The target is a thioredoxin-like fold domain-containing protein from Aeribacillus, possibly a single domain of it, and the binder is a helical minibinder of 68 residues.

Target sequence: MDLIQTMTKDLPWLNVPKNGHDFPSSNRLLFYFWSISCPYCSELTDQLLEETVNLETFHVIAVHVPYTAEEKSLELVKTRVEEKKITIPVVLDQNYEIAQSFGIQGIPAFCLVNQQMKKELLTMGEEGFHKMMKKIKQLK

Starting binder: MEEIKRLQEEFYEELRRDGFSEGQVEDAAEFLNGAIKLLGDDPEQLLRHYRQAREYAEKKARERAAAQ

Predicted structure:
């Protein structure tokens, strides 16, 4: 988990409780890269939340990447996150540094990492979402 | 890369011919560059990006008018 703290140093978070930077080391992490302006992300976000709401061995972290300088705003993203009733942790990747670190070339994107923060699966787009949900069901 | 920049300039000139202000063109350009960065520049994607960038610029113009 030190890598999460390093990657997110000085970045804003939403929906993060007082210990939101420390995720249990026994769980896998699913990173979901998205934007409030991404036309394909609205419906996929809803589906992701439905399919992951009760997972006990995974934690989902949404990584918001902005299209414009305005979309770096914590208040704008917070408003949209609240409108969509997104309750999972959201980190604002204001300068695209998290996405670059994971090798994300576009959105929506999904990266499953193990407890050592090594990538187990990286997928992209609607087809990638379904592949990732299938992978997660196999790992339950 | 030079081909994509040329197509973008043609898009901006189209907006100007359609009566968009320079501020609206700037808003469209910011959105378009973000969309290309995040979703790519394949021809089919690029057409969708142009449409969305235009709509974004129109939305921003309405927001500015409402704030006055």
């Amino acid at each position: 988990m030190d890598l999460i703290q390093t990657m997110t140093k000085d970045l804003p978070w939403l929906n993060v409780p007082k210990n939101g930077h420390d995720f249990p080391s026994s769980n896998r992490l699913l990173f979901y890269f998205w934007s409030i302006s991404c036309p394909y992300c609205s419906e996929l976000t809803d589906q992701l939340l439905e399919e992951t709401v009760n997972l006990e061995t995974f934690h989902v972290i949404a990584v918001h990447v902005p299209y414009t300088a305005e979309e770096k705003s914590l208040e704008l993203v917070k408003t949209r996150v609240e409108e969509k009733k997104i309750t999972i942790p959201v980190v604002l990747d204001q300068n695209y540094e998290i996405a670059q670190s994971f090798g994300i070339q576009g959105i929506p994107a999904f990266c499953l990492v193990n407890q050592q923060m090594k990538k187990e699966l990286l997928t992209m787009g609607e087809e990638g979402f379904h592949k990732m949900m299938k992978k997660i069901k196999q790992l339950k | 890369m030079e081909e994509i920049k040329r197509l973008q300039e043609e898009f901006y000139e189209e907006l100007r011919r359609d009566g968009f202000s320079e501020g609206q063109v700037e808003d469209a350009a910011e959105f378009l560059n973000g969309a290309i960065k995040l979703l790519g520049d394949d021809p089919e994607q690029l057409l969708r990006h142009y449409r969305q960038a235009r709509e974004y610029a129109e939305k921003k113009a309405r927001e500015r008018a409402a704030a006055q």

The site consists mostly of target loops, including those carrying S37, Y67, T68, Y96 and I107, flanked by helical residues such as Y40 and E70. The binder meets it with its second and third helices. All structures and effects here come from modelling, and none has been checked by experiment. Substitutions are always in the binder, and each variant is compared with the baseline, the best design up to that point.

## Variant 1

K37W and L39R alter second-helix residues that rest against target Y96 and I107, respectively. Q52I, in the third helix, replaces a glutamine that grazes target S37 and P39. Together they are predicted to destabilize the complex, and no reliable pose emerges. A charge beside the nonpolar target I107 may be costly, though any of the three could be responsible.

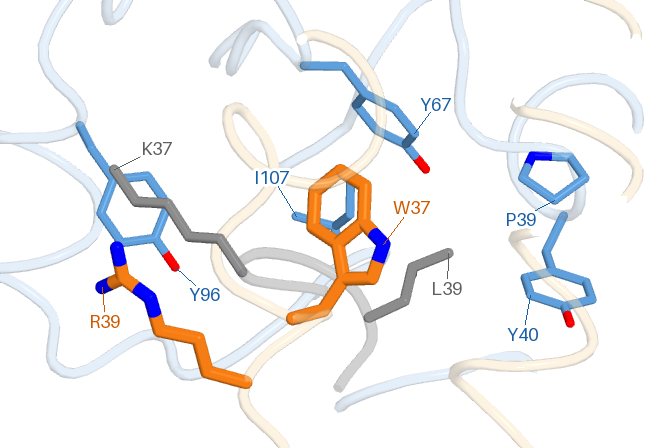
K37W and L39R laid onto the baseline pose near target Y96 and I107, with old side chains gray, new ones orange and target residues blue. These views use one predicted model apiece and draw its polar contacts as dashes; the text counts only contacts that most of the models share.

## Variant 2

This variant combines A35G, L38E and Q52F. Binder A35 contacts target Y67, L38 nestles among target V65, Y67, Y96 and I107, and Q52 lies at the fringe. The predicted effect is destabilizing, with the binder's placement uncertain. Glutamate probably suits the leucine's hydrophobic surroundings poorly, and glycine may loosen the helix.

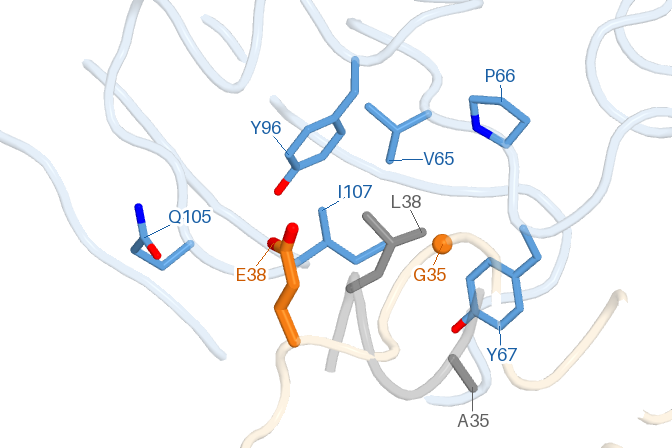
L38E and A35G overlaid on the baseline pose beside target V65, Y67, Y96 and I107.

## Variant 3

E30D shortens a second-helix glutamate that leans on target T68 and hydrogen-bonds to the backbone of target A69. This alone is predicted to destabilize the complex, leaving no dependable pose. In this baseline, aspartate may struggle to reach the same backbone.

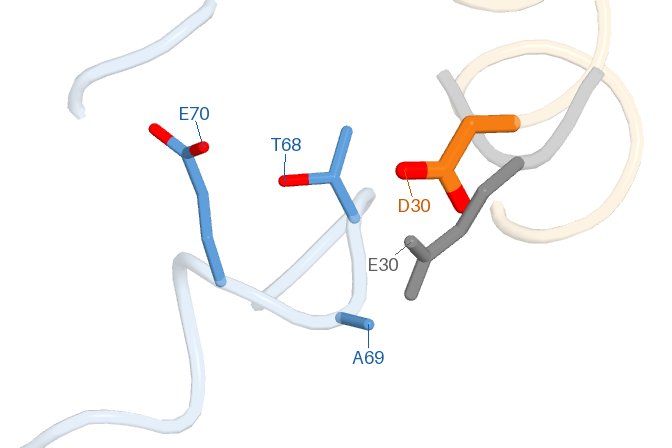
E30D beside target T68, A69 and E70.

## Variant 4

K37Y changes the lysine against target Y96. In the third helix, R48I replaces a hydrogen-bond partner of target Y40, and K60Q a salt-bridge partner of target E70. The complex is predicted to be less stable, and its geometry is unresolved. Giving up both polar links is a plausible cause.

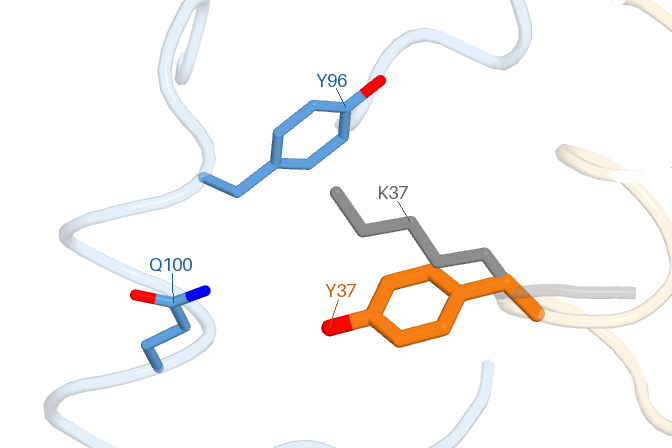
K37Y near target Y96 and Q100.

## Variant 5

E30M, F31Y and L39Y all fall in the second helix. Binder E30 holds the target's A69 backbone, F31 lies against target S37, Y67 and T68, and L39 touches target I107. The set is predicted to destabilize the complex and yields no trustworthy pose. Methionine cannot reproduce the glutamate's hydrogen bond, which may matter, but the tyrosines are not tested separately.

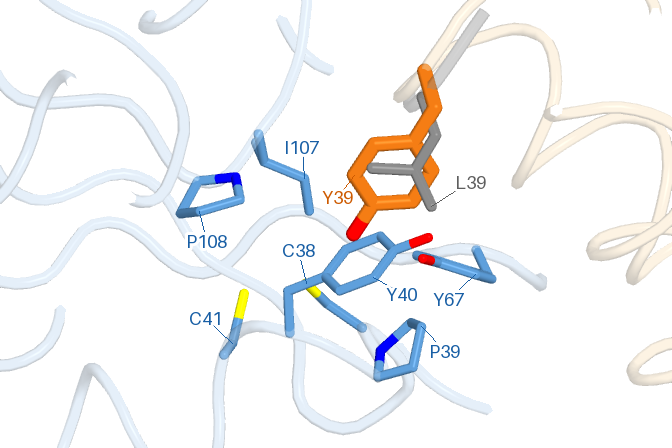
L39Y placed on the baseline pose near target P39, Y40, Y67 and I107.

## Variant 6

F31I swaps out the ring against target S37, Y67 and T68, K37M changes the neighbor of target Y96, and Q45V replaces a third-helix residue brushing target Y40. Destabilization is predicted, without a clear docking arrangement. Branched isoleucine may cover the target loops less well than a flat ring.

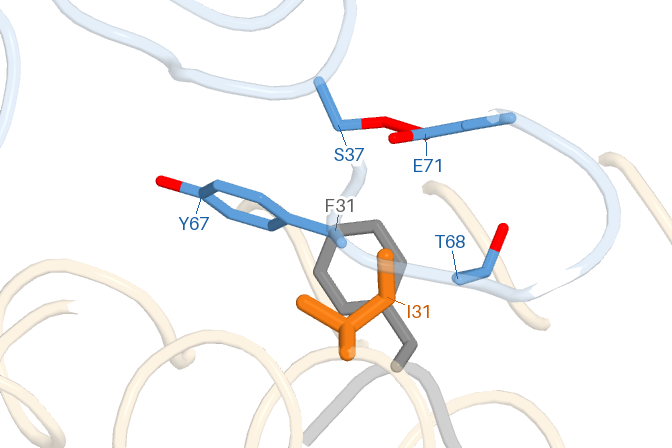
F31I beside target S37, Y67 and T68.

## Variant 7

F31Y and L39Y return, now with Q45A. The original residues contact, in turn, target S37, Y67 and T68, target I107, and, faintly, target Y40. This combination is predicted to stabilize the complex and becomes the baseline.

The pose shifts. Binder Y31 stays against target S37 and Y67, while A45 just reaches target Q105. Binder Y39 lies along target Y67, I104, Q105 and G106, hydrogen-bonding to Y67 and the G106 backbone. Further hydrogen bonds join binder H49 to target Y67, binder R48 to the target's Q105 backbone, and the binder's L38 backbone to target Q100. Binder L38 leaves target I107, and A35 eases off target Y67.

Tyrosine at 39 seems suited to loops offering both packing surface and polar partners. However, variant 5 has the same tyrosines, so keeping E30, adding A45, or both must also matter.

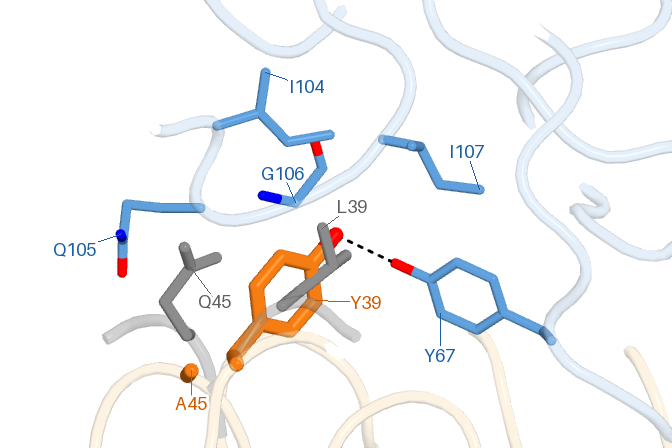
L39Y and Q45A, with the old binder laid onto the new pose, near target Y67 and I104 through I107.

## Variant 8

H49Y enlarges the third-helix histidine that packs and hydrogen-bonds with target Y67. It is predicted to destabilize the complex strongly, and the binder no longer docks convincingly. The longer side chain probably crowds this spot and misplaces the hydrogen-bonding group.

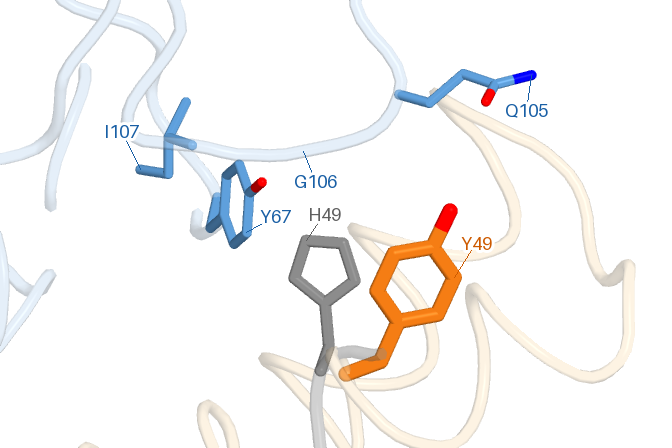
H49Y beside target Y67, Q105, G106 and I107.

## Variant 9

E30S, Y39L and R48E replace residues that hydrogen-bond to the target backbone at A69, G106 and Q105, respectively. A large loss of stability is predicted, with no settled pose. Losing these bonds could explain it: serine is short, leucine lacks a hydroxyl, and glutamate cannot donate as arginine does.

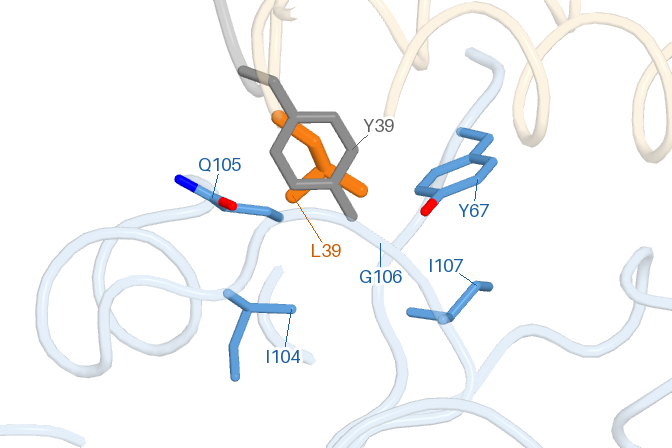
Y39L near target Y67 and I104 through I107.

## Variant 10

E55A trims a third-helix glutamate lying against target P39 and Y40. Predicted stability is essentially unchanged, and the baseline keeps E55. The alanine still touches target P39, but binder residues 55 and 51 both lose target Y40, suggesting that this packing is dispensable.

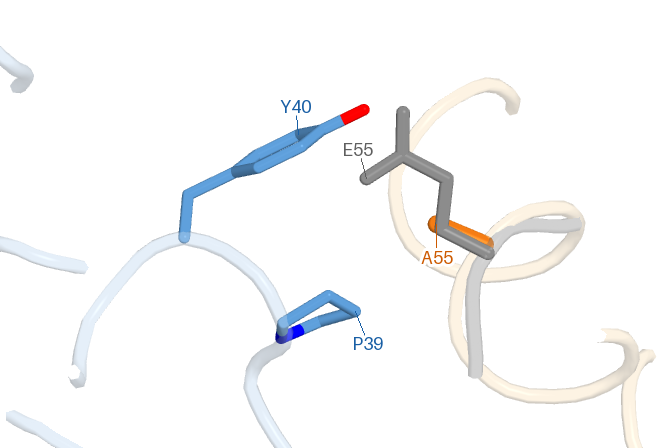
E55A beside target P39 and Y40.

## Variant 11

L38M changes the leucine against target V65, Y67 and Y96. K59R retains a positive charge near target R80, and K60E reverses the charge paired with target E70. The variant is predicted to destabilize the complex severely, and its pose is indeterminate. Turning a salt bridge into repulsion is one likely contributor, and flexible methionine may be another.

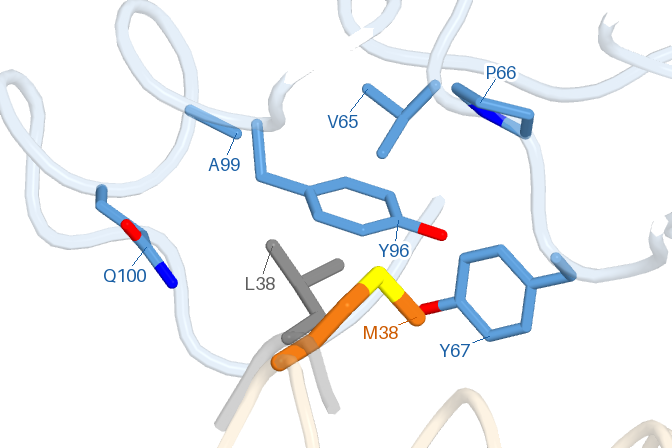
L38M superimposed on the baseline pose near target V65, Y67, Y96 and Q100.

## Variant 12

G34R adds a long, charged side chain where a second-helix glycine skims target Y67. The complex is predicted to be far less stable, with no credible placement. The helix probably passes too close to the target loop to accommodate arginine.

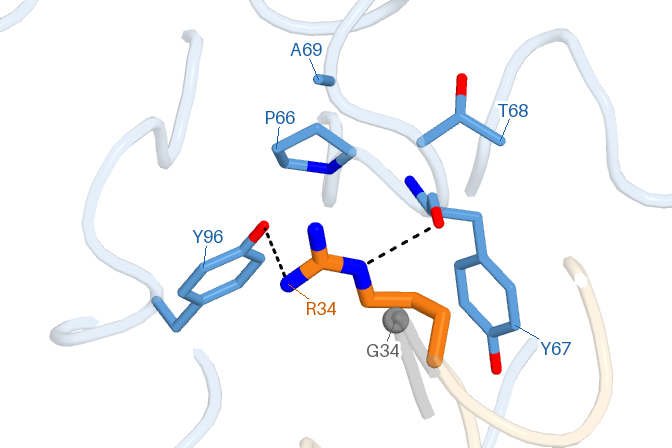
G34R near target P66 through A69 and Y96.

## Variant 13

Y31E replaces the ring on target S37 and Y67, A35L enlarges a residue in light contact with target Y67, and K59R alters the lysine near target R80. Marked destabilization is predicted, and no firm pose forms. Lost aromatic packing and crowding by leucine are both possible causes.

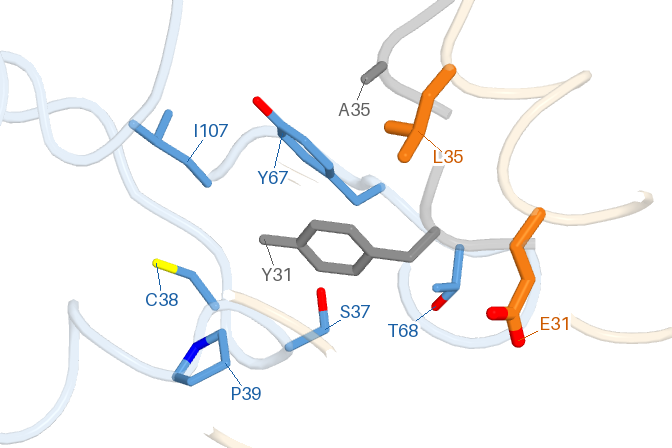
Y31E and A35L laid onto the baseline pose near target S37, Y67 and T68.

## Variant 14

Y31E appears again, with Q52S and Y56L. Binder Y31 contacts target S37 and Y67, and Y56 contacts target S37 and T68. Binder Q52 now rests on target Y40 and hydrogen-bonds to the target's I107 backbone. These changes are predicted to destabilize the complex greatly, leaving the docking uncertain. Smaller side chains at all three positions probably leave the target loops poorly covered.

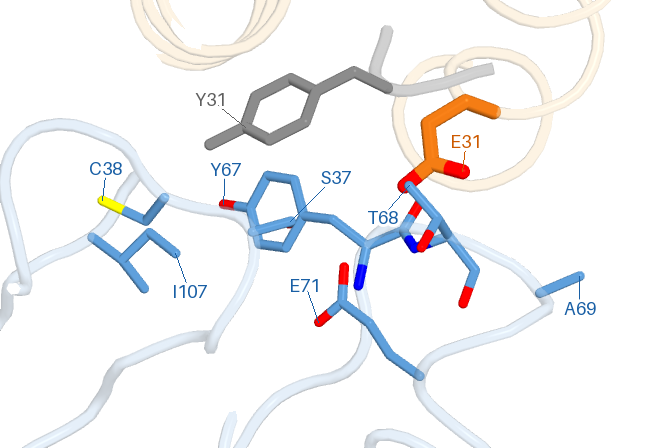
Y31E overlaid on the baseline pose beside target S37, Y67 and T68.

## Variant 15

E30K reverses the charge on the residue bonded to the target's A69 backbone. R48Q and R51Q replace arginines that meet the target's Q105 backbone and Y40, respectively. The predicted destabilization is large, with no reliable pose. Since binder R51's packing seems expendable in variant 10, the backbone hydrogen bonds are the likelier losses.

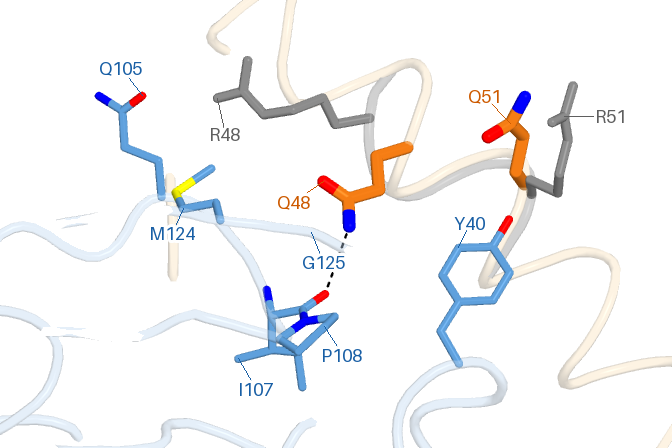
R48Q and R51Q near target Y40, Q105 and M124.

## Variant 16

K37S shortens a lysine that, in the current pose, sits near the like-charged target K72. The substitution is predicted to stabilize the complex and joins the baseline. The serine fits against target Y96, and binder R48 gains contact with target M124. Relief of charge repulsion is a likely reason, perhaps helped by the smaller size.

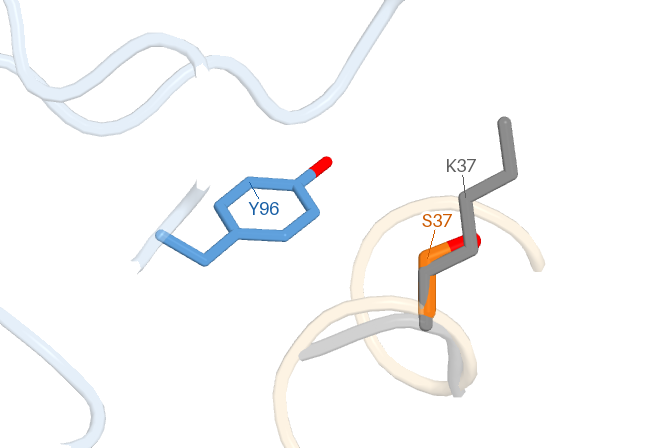
K37S beside target Y96.

## Variant 17

G23E and I36V change second-helix residues with no lasting target contact, while E30D again shortens the glutamate at target T68 and A69. The trio is predicted to stabilize the complex, and all three are carried forward.

Binder D30 keeps the glutamate's contacts, and E23 and V36 stay off the target. Binder Y31 gains target T68, while L38 loses target V65 and Y39 loses its packing on target G106. These contacts do not clearly explain the gain. Given variant 3, aspartate's effect apparently depends on the shifted pose or the other substitutions.

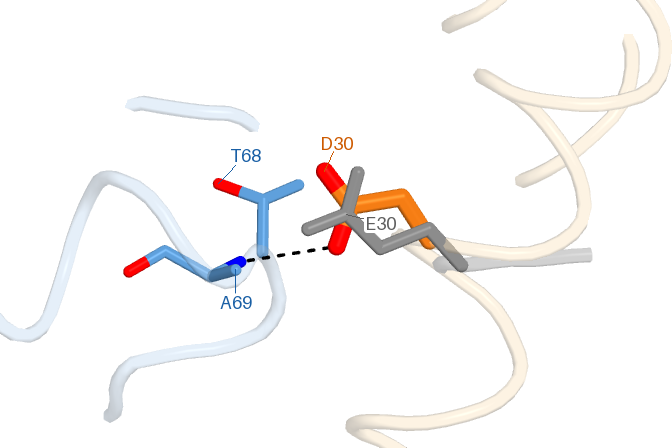
E30D beside target T68 and A69.

## Variant 18

D30N neutralizes the aspartate at target T68 and A69. It is predicted to destabilize the complex, so D30 stays. The asparagine preserves both contacts and adds a hydrogen bond to target E70, but binder K60 loses its salt bridge to that residue, and binder Y39 its hydrogen bond to target Y67. The new bond may compete with the more useful salt bridge.

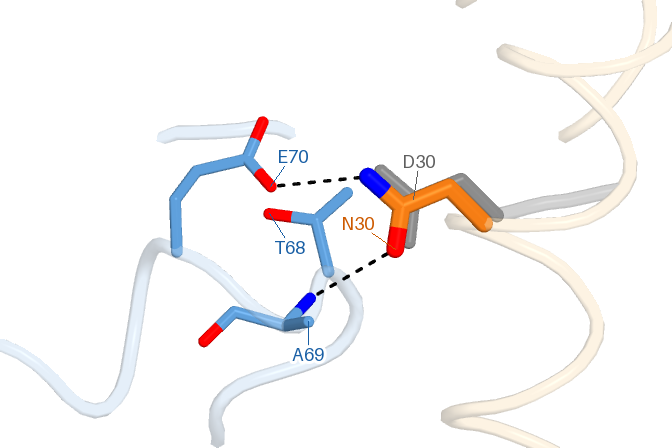
D30N near target T68, A69 and E70.

## Variant 19

S37D changes the serine on target Y96. Y39I and H49L replace hydrogen-bond partners of target Y67, the tyrosine also engaging target I104 through G106. The complex is predicted to be strongly destabilized.

Binder D37 only brushes target Q100, while I39 and L49 merely pack on target Q105 and Y67, respectively. Binder L38 trades target Y67, Y96 and Q100 for A99, and the binder's G34 backbone bonds to target Y96. Nonpolar contact apparently cannot replace the hydrogen bonds around target Y67, although D37 may share the blame.

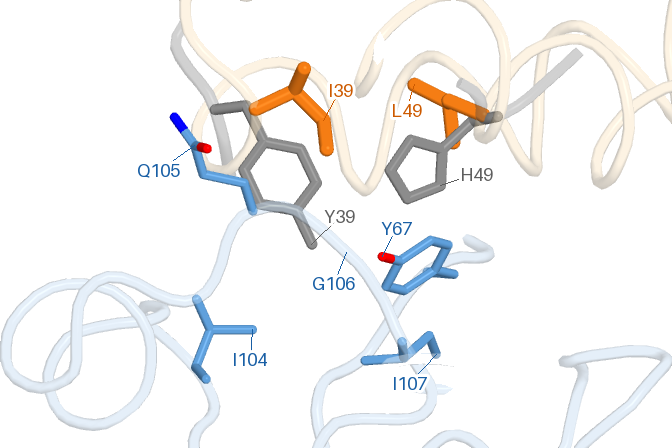
Y39I and H49L near target Y67 and I104 through I107.

## What the predictions favor

The best design is variant 17, carrying G23E, E30D, F31Y, I36V, K37S, L39Y and Q45A. It has a confidently modelled interface and is predicted to form a far more stable complex than the starting binder.

Final binder: MEEIKRLQEEFYEELRRDGFSEEQVEDAADYLNGAVSLYGDDPEALLRHYRQAREYAEKKARERAAAQ

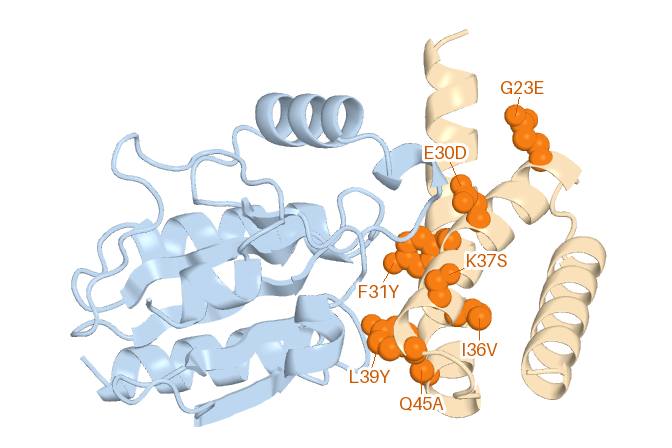
The final complex, with the target pale blue, the binder pale orange and side chains that differ from the start as orange spheres.

The predictions favor a binder that surrounds target Y67. That means an aromatic ring at binder position 31, leucine at 38, and tyrosine at 39 and histidine at 49 for both packing and hydrogen bonding. Small residues appear to suit binder positions 34 and 35, where the helix passes close, and a small, neutral one suits 37, beside target Y96.

Polar side chains anchor the surrounding target backbone: an acid at binder 30 for target A69, arginine at 48 for target Q105, and glutamine at 52 for target I107. Binder Y56 covers target S37 and T68, and K60 pairs with target E70, while position 55 tolerates alanine. Many of these preferences are inferred from grouped substitutions and remain tentative.

The models disfavor arginine at binder 34, tyrosine at 49, lysine at 37 and asparagine at 30. More tentatively, they argue against burying acids at 31 or 38, reversing the charge at 60, or exchanging the hydrogen-bonding residues around target Y67 for purely hydrophobic ones.